# An antibody Fv against Acinetobacter TonB

A proline, sitting where a loop runs into a helix, marks this site on Acinetobacter TonB. Binding effects described here, like the structures, were computed and not measured.

Target: MQKQTAETTQKSTQQNTSVPEEKFDVSNYKPANKAPPKYPEQALDRRLEGDCTIAYTVNAQGRVENPKAQGDCHPLFVRPALQAAKQFQYQPRKVNGQAVAVQNVKNTFQFRLAGAS

Starting design: VH: EVQLQESGPSLVKPSQTLSLTCSVTGDSETNNMSSWIRKFPGNKLEYMGYITKSGIEFYHPSLKSRISITRDTSKNQYYLQLNSVTTEDTATYYCARDYLEYWGQGTSVTVSS VL: DIVLTQSPATLSVTPGDSVSLSCRASQSVSDYLHWYQQKSHESPRLLIKYADELESGIPSRFSGSGSGTDFTLSINSVETEDFGMYFCQQESSLLFTFGGGTKLEIK

Predicted starting complex, target first:
């Protein structure tokens, strides 16, 4: 069985490179339940489509805080995307057994018209 | 927090081009819908148009023939160019970001002979 | 263009009074209606978004209501720092438009 000596030598060098907070990949942090956003009537009337990326903090309780639209989100999609993001629930991230907030979490909502028209 | 500052001339002669700069500092992770708004004497606000980070543009229909909004992402700046100005273009000009959540302090521009 | 009509043009009050400012749209804007405050020599500041959602950092004495064409900004117990101009703005159309403003001034 490989001893702590080999893991300690690699762990000493790798401990500086494997700190969980530095290795956490926010892009893989997904909500447990995704409800789709509501398609706004004003966008339906104009047959508008688009993407809306919402960025936010996930707090220590797994809830969304301070959601904001990013990028080229059309104003009509902002409100429904913000409302959908506010409903997300995440499994809280734990560092050393303690729940922590996760910054700069993002979700891109896609507004597409159903079927070919 | 995002901060915006307008700069440019305070006096422009009729028929000339008005050129203004918006300098953006602070958090660059927010939405970058970059807008220009002006406030006429008498407190009338007019939305002039925007440019997005990807280059999508919108202009007020009455200005479309003589307005241009451009950006330089390497300098965190965006620009207003309004051609063929008249005295009716006299206003305080504001830049704004993120669906008009963040506003600059405004710059007063007079168009006069 | 969607025209927003604000009334009254000027409202003179004493600190501690409660007031309501009106904004009426020429056609429905659903709840895509926002309220801004602009004090002398300052830039506009967002107060209320989407008719009734209070912006972070804005005192709870401010509130908004309405949908469609008829909107109200309410200030419960006006404070001295509240005097200034108030504008409504719609984003239901591609062309954003503003109301003409209500000046809130000390009596």
């Amino acid at each position: 069985m490989q001893k702590q000596t080999a893991e300690t030598t690699q762990k000493s060098t790798q401990q500086n490179t494997s700190v969980p907070e530095e290795k956490f990949d926010v892009s893989n942090y997904k909500p447990a339940n995704k409800a789709p956003p509501k398609y706004p009537e004003q966008a339906l009337d104009r047959r508008l489509e688009g993407d809306c990326t919402i960025a936010y903090t996930v707090n220590a309780q797994g809830r969304v805080e301070n959601p904001k639209a990013q990028g080229d989100c059309h104003p009509l999609f902002v409100r429904p995307a913000l409302q959908a993001a506010k409903q997300f629930q995440y499994q809280p991230r734990k560092v050393n057994g303690q729940a922590v907030a996760v910054q700069n979490v993002k979700n891109t909502f896609q507004f597409r018209l159903a079927g070919a028209s | 927090e995002v901060q915006l500052q307008e700069s440019g001339p305070s006096l422009v002669k009729p028929s000339q081009t008005l050129s203004l700069t918006c300098s953006v500092t602070g958090d660059s992770e927010t939405n970058n819908m970059s807008s220009w708004i002006r406030k006429f004497p008498g407190n009338k606000l007019e939305y002039m148009g925007y440019i997005t980070k990807s280059g999508i543009e919108f202009y007020h229909p009455s200005l479309k023939s003589r307005i241009s909004i451009t950006r330089d992402t390497s300098k965190n700046q965006y620009y207003l160019q309004l051609n063929s100005v008249t005295t009716e273009d006299t206003a305080t000009y504001y830049c704004a970001r993120d669906y008009l959540e963040y506003w600059g302090q405004g710059t007063s521009v007079t168009v006069s002979s | 263009d969607i025209v927003l009509t604000q009334s009254p043009a000027t409202l003179s009050v004493t600190p501690g009074d409660s007031v309501s400012l009106s904004c009426r749209a020429s056609q429905s804007v659903s709840d895509y209606l926002h309220w801004y405050q602009q004090k002398s020599h300052e830039s506009p500041r967002l107060l209320i978004k989407y008719a009734d959602e209070l912006e972070s950092g804005i005192p709870s004495r401010f509130s908004g209501s309405g949908s469609g064409t008829d909107f109200t900004l309410s200030i419960n117990s006006v404070e001295t720092e509240d005097f200034g101009m108030y504008f409504c703005q719609q984003e239901s159309s591609l062309l954003f438009t503003f109301g003409g403003g209500t000046k809130l001034e000390i009596k």

The site joined the K68–H74 loop to helical P75, L76, V78 and R79, with Q42 and R46 alongside. Binder residues are tagged VH or VL and numbered sequentially along each chain; untagged residues are TonB's.

## CDR-H3 and the light-chain rim

Trial 1 paired VH Y99T with VL S30D. The CDR-H3 tyrosine had hydrogen-bonded to the C73 backbone and rested against P75 and V78; the CDR-L1 serine grazed Q42. The pair was classed as strongly affinity-reducing in the prediction. No reliable pose emerged. Threonine probably lacked the reach to serve both loop and helix, though the aspartate may have contributed.

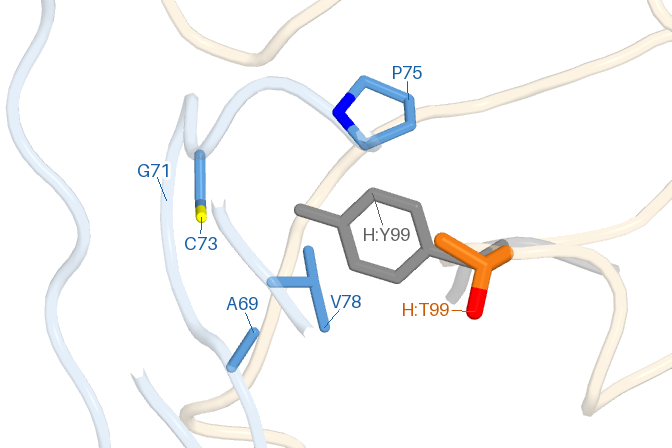
VH Y99T overlaid on the earlier pose near C73, P75 and V78, with the old side chain gray, the new one orange and target residues blue. The close-ups each come from a single predicted structure, whose polar contacts are dashed; the text goes by what most predictions agree on, which may be fewer bonds.

Trial 2 combined VH T30S, VH E101I and VL Y50V. VH T30 had brushed A69 and Q70, VH E101 formed a salt bridge with K68, and VL Y50 lay against R79. Relative to the working design, predicted affinity fell sharply. The variant could not be placed with confidence, plausibly because it gave up both a complementary charge and an aromatic face for the arginine.

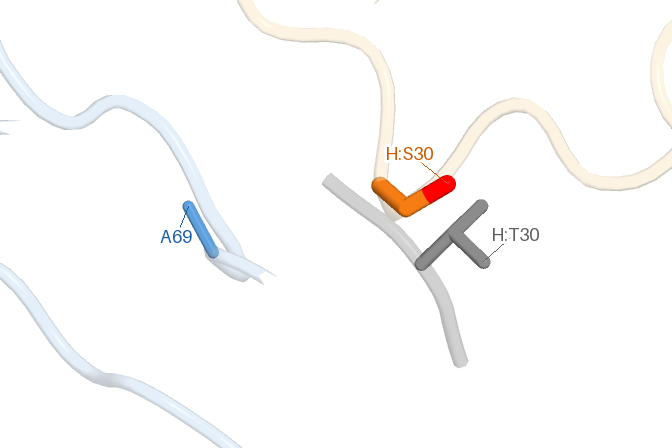
VH T30S beside A69.

## CDR-H1 and CDR-H2 along the target loop

Trial 3 made VH N31D and VH N32V, where the asparagines had packed against A69 and skimmed G71, respectively. This improved modelled binding, and both changes were kept. VH D31 only grazed G71, but VH V32 settled against Q70 and G71. Elsewhere, VH D98 gained a salt bridge with K68 and VL E91 met P75. The pair may have seated the whole loop better.

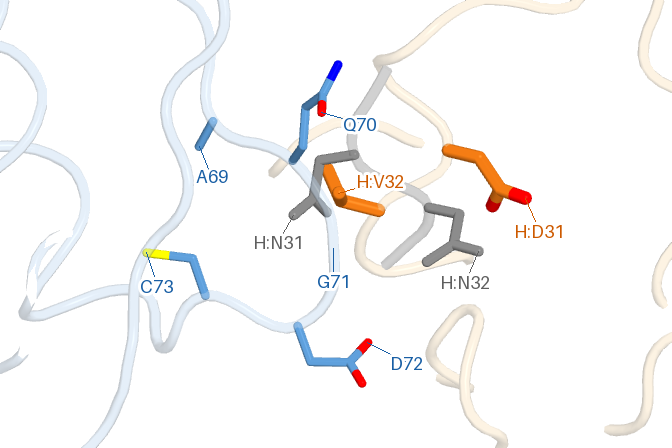
VH N31D and VH N32V along A69, Q70 and G71.

Trial 4 tried VH T52S, VH K53G and VL E91M. VH T52 had packed against and hydrogen-bonded to D72, VH K53 hardly reached it, and VL E91 lay on P75. Swapping these in gave a stronger predicted binder, which became the working design. VH S52 now packed on G71, VH G53 had no stable contact, and VL M91 stayed on P75. Methionine should suit a nonpolar proline ring better than a carboxylate does, and smaller CDR-H2 residues may have eased the approach; their shares were not separated.

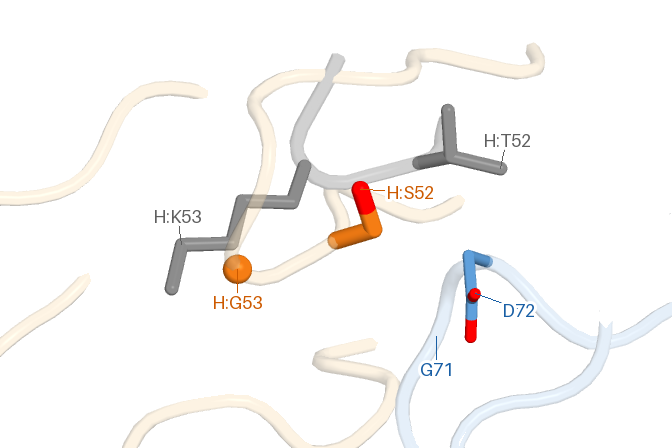
VH T52S and VH K53G beside G71 and D72.

## Aromatic positions and their neighbors

Trial 5 brought together VH Y50W, VL S30T and VL Y50K. The old residues had, in turn, grazed G71, grazed Q42 and packed against R79. On this prediction, binding became much weaker. There was no dependable pose. Lysine would set a positive charge beside R79, and the larger tryptophan might have crowded the loop.

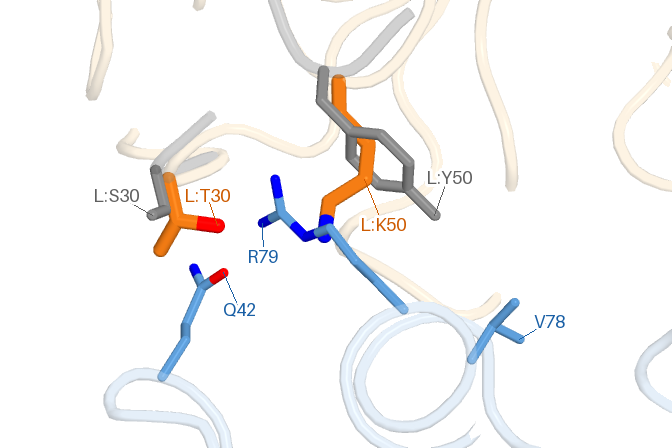
VL Y50K and VL S30T overlaid on the earlier pose, with Q42, V78 and R79.

Trial 6 introduced VH I56H, VH Y99V and VH Y102W. VH I56 had rested on D72, and VH Y102 hydrogen-bonded to K68. VH Y99 packed against A69, C73, P75 and V78 while bonding to the Q70 and C73 backbone. In the model, this binder fell far short of the working design. VH H56 gained a hydrogen bond to D72, but VH V99 merely brushed V78 and VH W102 made no lasting contact. The VH D98–K68 salt bridge and VH S52 packing also went. The new bond apparently could not repay so much lost contact.

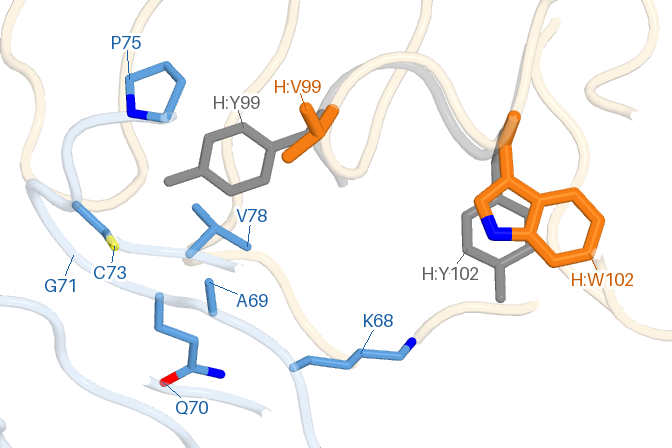
VH Y99V and VH Y102W, with K68, Q70, C73, P75 and V78.

Trial 7 made VL Y50S, VL E53D and VL F96L. In CDR-L2, the tyrosine had packed against R79 and the glutamate formed a salt bridge with it; the CDR-L3 phenylalanine covered P75. The computed verdict was a large loss of affinity. No convincing pose was found. Each replacement was smaller, suggesting that keeping charge or hydrophobicity may not suffice without reach.

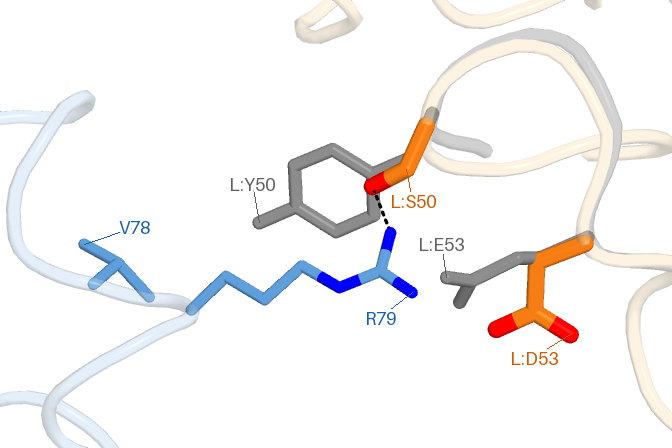
VL Y50S and VL E53D near V78 and R79.

Trial 8 paired VH S54V, at a serine just touching D72, with VH Y99Q, at the tyrosine spanning loop and helix. Predicted affinity was greatly lowered. VH V54 packed on D72, while VH Q99 kept only V78. The VH Y102–K68 bond and VL M91 packing on P75 disappeared. Glutamine can donate hydrogen bonds, but here seemed no substitute for a hydroxyl held out on a rigid ring.

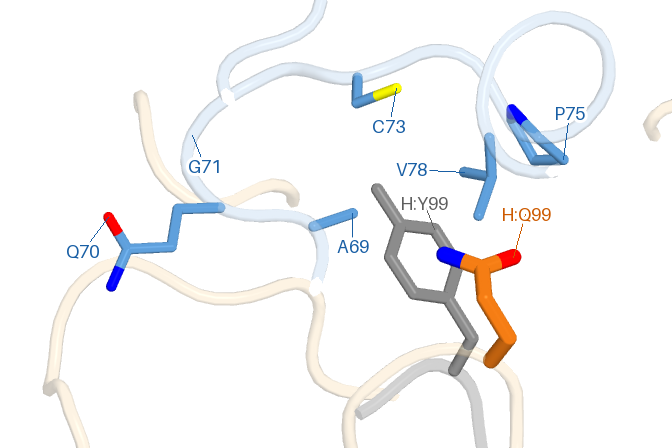
VH Y99Q among Q70, C73, P75 and V78.

Trial 9 combined VH V32L, VH Y99F and VL Y50V. VH V32 had lightly touched K68 through G71, VH Y99 bonded to the loop backbone and packed on the helix, and VL Y50 lay against R79. The variant reduced modelled binding severely. Its pose was unresolved. Phenylalanine lacks the hydroxyl that presumably made those bonds, but the other changes prevented a clean test of that idea.

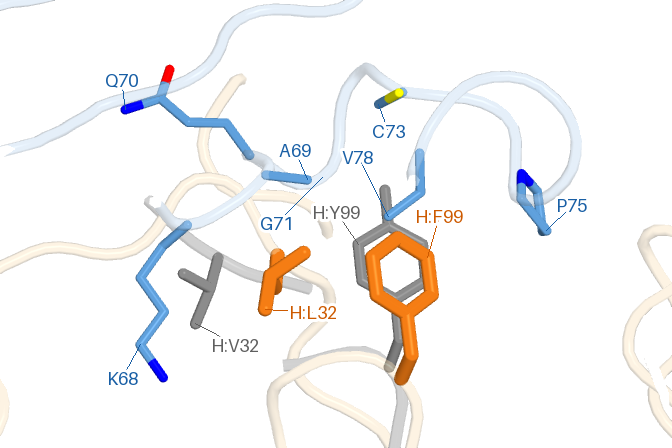
VH Y99F and VH V32L overlaid on the earlier pose, with Q70, G71, C73 and P75.

## Around K68, G71 and D72

Trial 10 tried VH E29D and VH I56K. The glutamate had skimmed A55 and N104, and the isoleucine packed on D72. The swap left an about equally good predicted binder and was not kept. VH D29 and VH D27 formed salt bridges with K68, while VH K56 scarcely reached D72. However, positive VH R97 now lay near K68, the VH Y102 bond was lost, and VH Y99 left A69. Gains and losses may have cancelled.

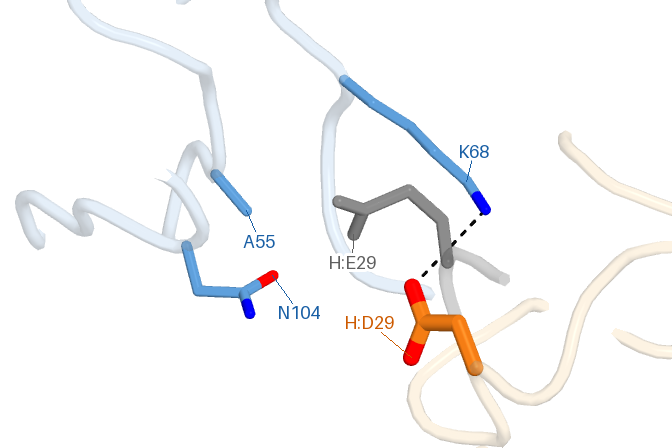
VH E29D, with A55, K68 and N104.

Trial 11 made VH M33W, VH S34F and VL V29I. The methionine had grazed G71, the serine had no regular target contact, and the valine brushed Q42. The prediction was for stronger binding, and all three changes were carried forward. VH W33 packed against G71 and P75, while VH F34 and VL I29 added no contacts. VH D31 and the VH G53 backbone gained hydrogen bonds to the G71 backbone, although VH D31 came near the like-charged D72. Packing by VH S52, VH I56 and, at A69, VH Y99 was lost. Glycine leaves its backbone exposed, and a broad indole plausibly suited that surface and the nearby proline.

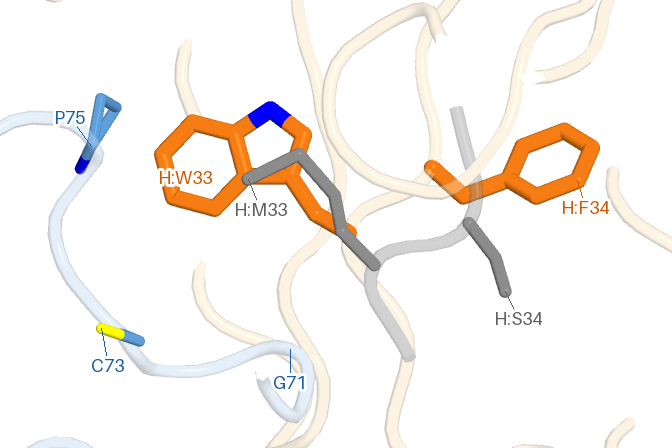
VH M33W and VH S34F near G71, C73 and P75.

Trial 12 restored starting residues with VH V32N and VH W33M. The valine had lightly touched K68 and G71; the tryptophan covered G71 and P75. This binder was predicted to underperform the working design by a wide margin. VH N32 hydrogen-bonded to K68, and VH M33 kept G71 but lost P75. VH D31 gained a salt bridge with K106 while losing its hold on Q70 and G71. Valine and tryptophan together probably helped align CDR-H1 with the loop.

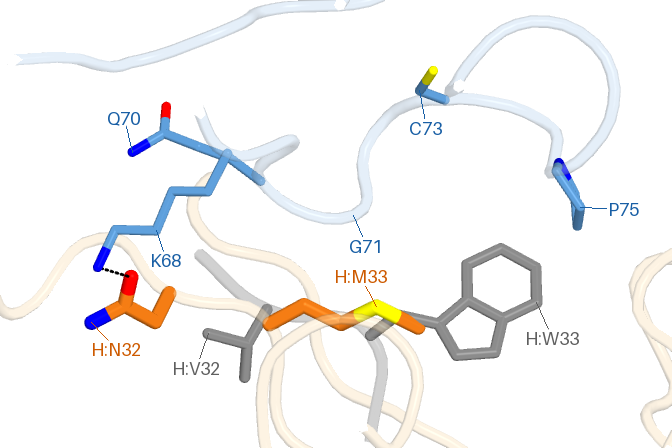
VH V32N and VH W33M, with K68, G71 and P75.

Trial 13 paired VH D31S with VH Y99M. The aspartate had packed on Q70 and bonded to the G71 backbone; the tyrosine bonded to the Q70 and C73 backbone and packed on P75 and V78. The prediction classed the pair as strongly affinity-reducing. No trustworthy pose remained. Methionine offers neither ring nor hydroxyl, and serine may have been too short.

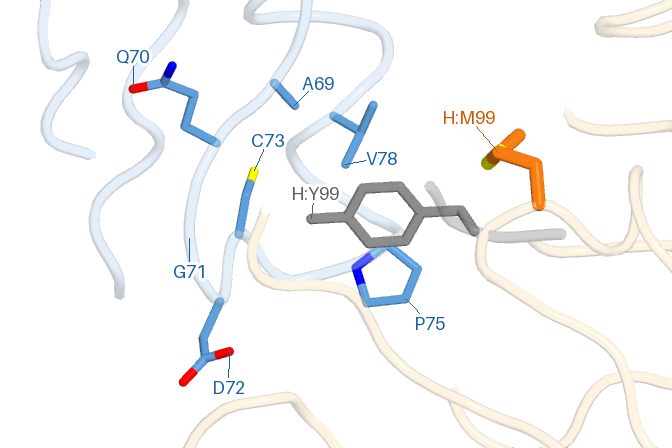
VH Y99M among Q70, C73, P75 and V78.

Trial 14 introduced VH V32Y, VH S52H and VH G53K. VH V32 had grazed K68 and G71, VH S52 hydrogen-bonded to D72, and the VH G53 backbone bonded to G71 and D72. Computed affinity dropped steeply. The pose shifted: VH Y32 packed on G71, VH H52 only brushed D72, and VH K53 had no persistent contact. VH D31 traded its G71 bonds for a backbone bond to D72, and VH W33 bonded to G71. Added bulk probably pushed the loops out of register.

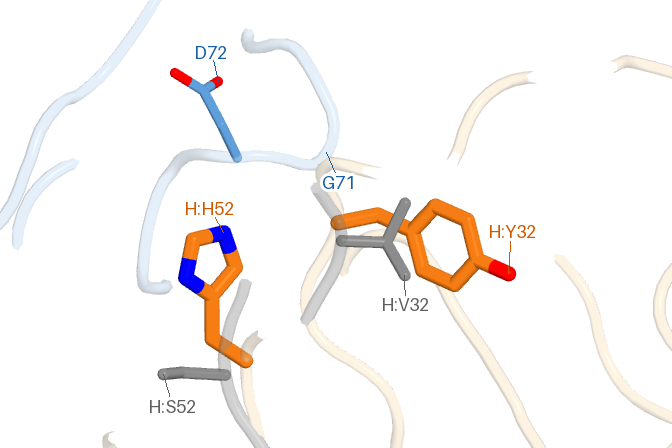
VH V32Y and VH S52H near G71 and D72, with the old binder overlaid on the new pose.

Trial 15 made VH D31N and VL Y32M. The aspartate had held Q70 and G71 while sitting near negative D72; the tyrosine packed on Q42 and L76. The variant did essentially nothing to predicted binding and was not adopted. VH N31 kept the G71 bonds and added a bond to Q70, and VL M32 packed on P75 and L76. VH E101 regained K68, while VL M91 left P75. Hydrogen bonding seemed to matter more than charge at VH position 31, though opposing effects could have cancelled.

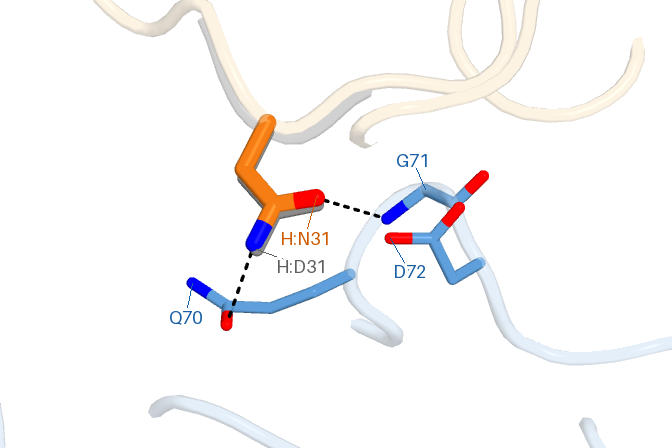
VH D31N beside Q70, G71 and D72.

## What the site asks of a binder

The best design came from trial 11, with a confidently modelled interface and far better predicted binding than the start. It carried VH N31D, N32V, M33W, S34F, T52S and K53G, plus VL V29I and E91M.

Final design: VH: EVQLQESGPSLVKPSQTLSLTCSVTGDSETDVWFSWIRKFPGNKLEYMGYISGSGIEFYHPSLKSRISITRDTSKNQYYLQLNSVTTEDTATYYCARDYLEYWGQGTSVTVSS VL: DIVLTQSPATLSVTPGDSVSLSCRASQSISDYLHWYQQKSHESPRLLIKYADELESGIPSRFSGSGSGTDFTLSINSVETEDFGMYFCQQMSSLLFTFGGGTKLEIK

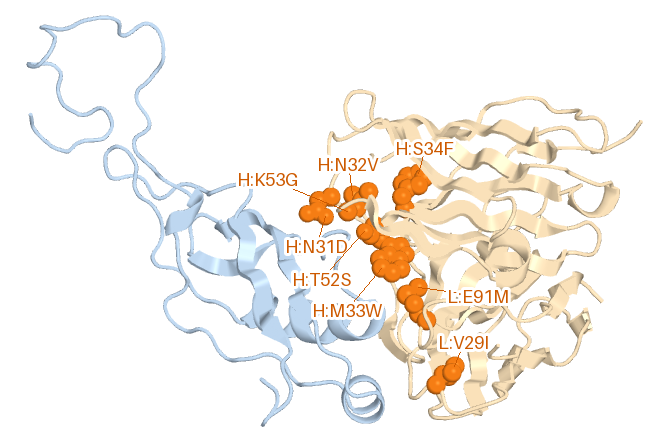
The final complex, with TonB pale blue, the binder pale orange and side chains differing from the start as orange spheres.

Changes always came in groups, so individual preferences remained inferences. The predictions favored tyrosine at VH 99, linking the Q70 and C73 backbone to P75 and V78; every variant replacing it fared far worse. They favored nonpolar cover for P75 from VH W33 and VL M91, L94 and F96. Along Q70–D72, they favored aspartate or asparagine at VH 31, valine at VH 32, and small hydrogen-bonding residues at VH 52–54.

R79 was best served by the VL Y50 ring together with acidic VL D31 and E53, and K68 by VH D98. VL Y32 covered Q42 and L76, while VL S92 bonded to Q42 and R46. The predictions argued against replacing VH Y99 or VL Y50, crowding G71 and D72, or trading close packing and backbone bonds for peripheral salt bridges.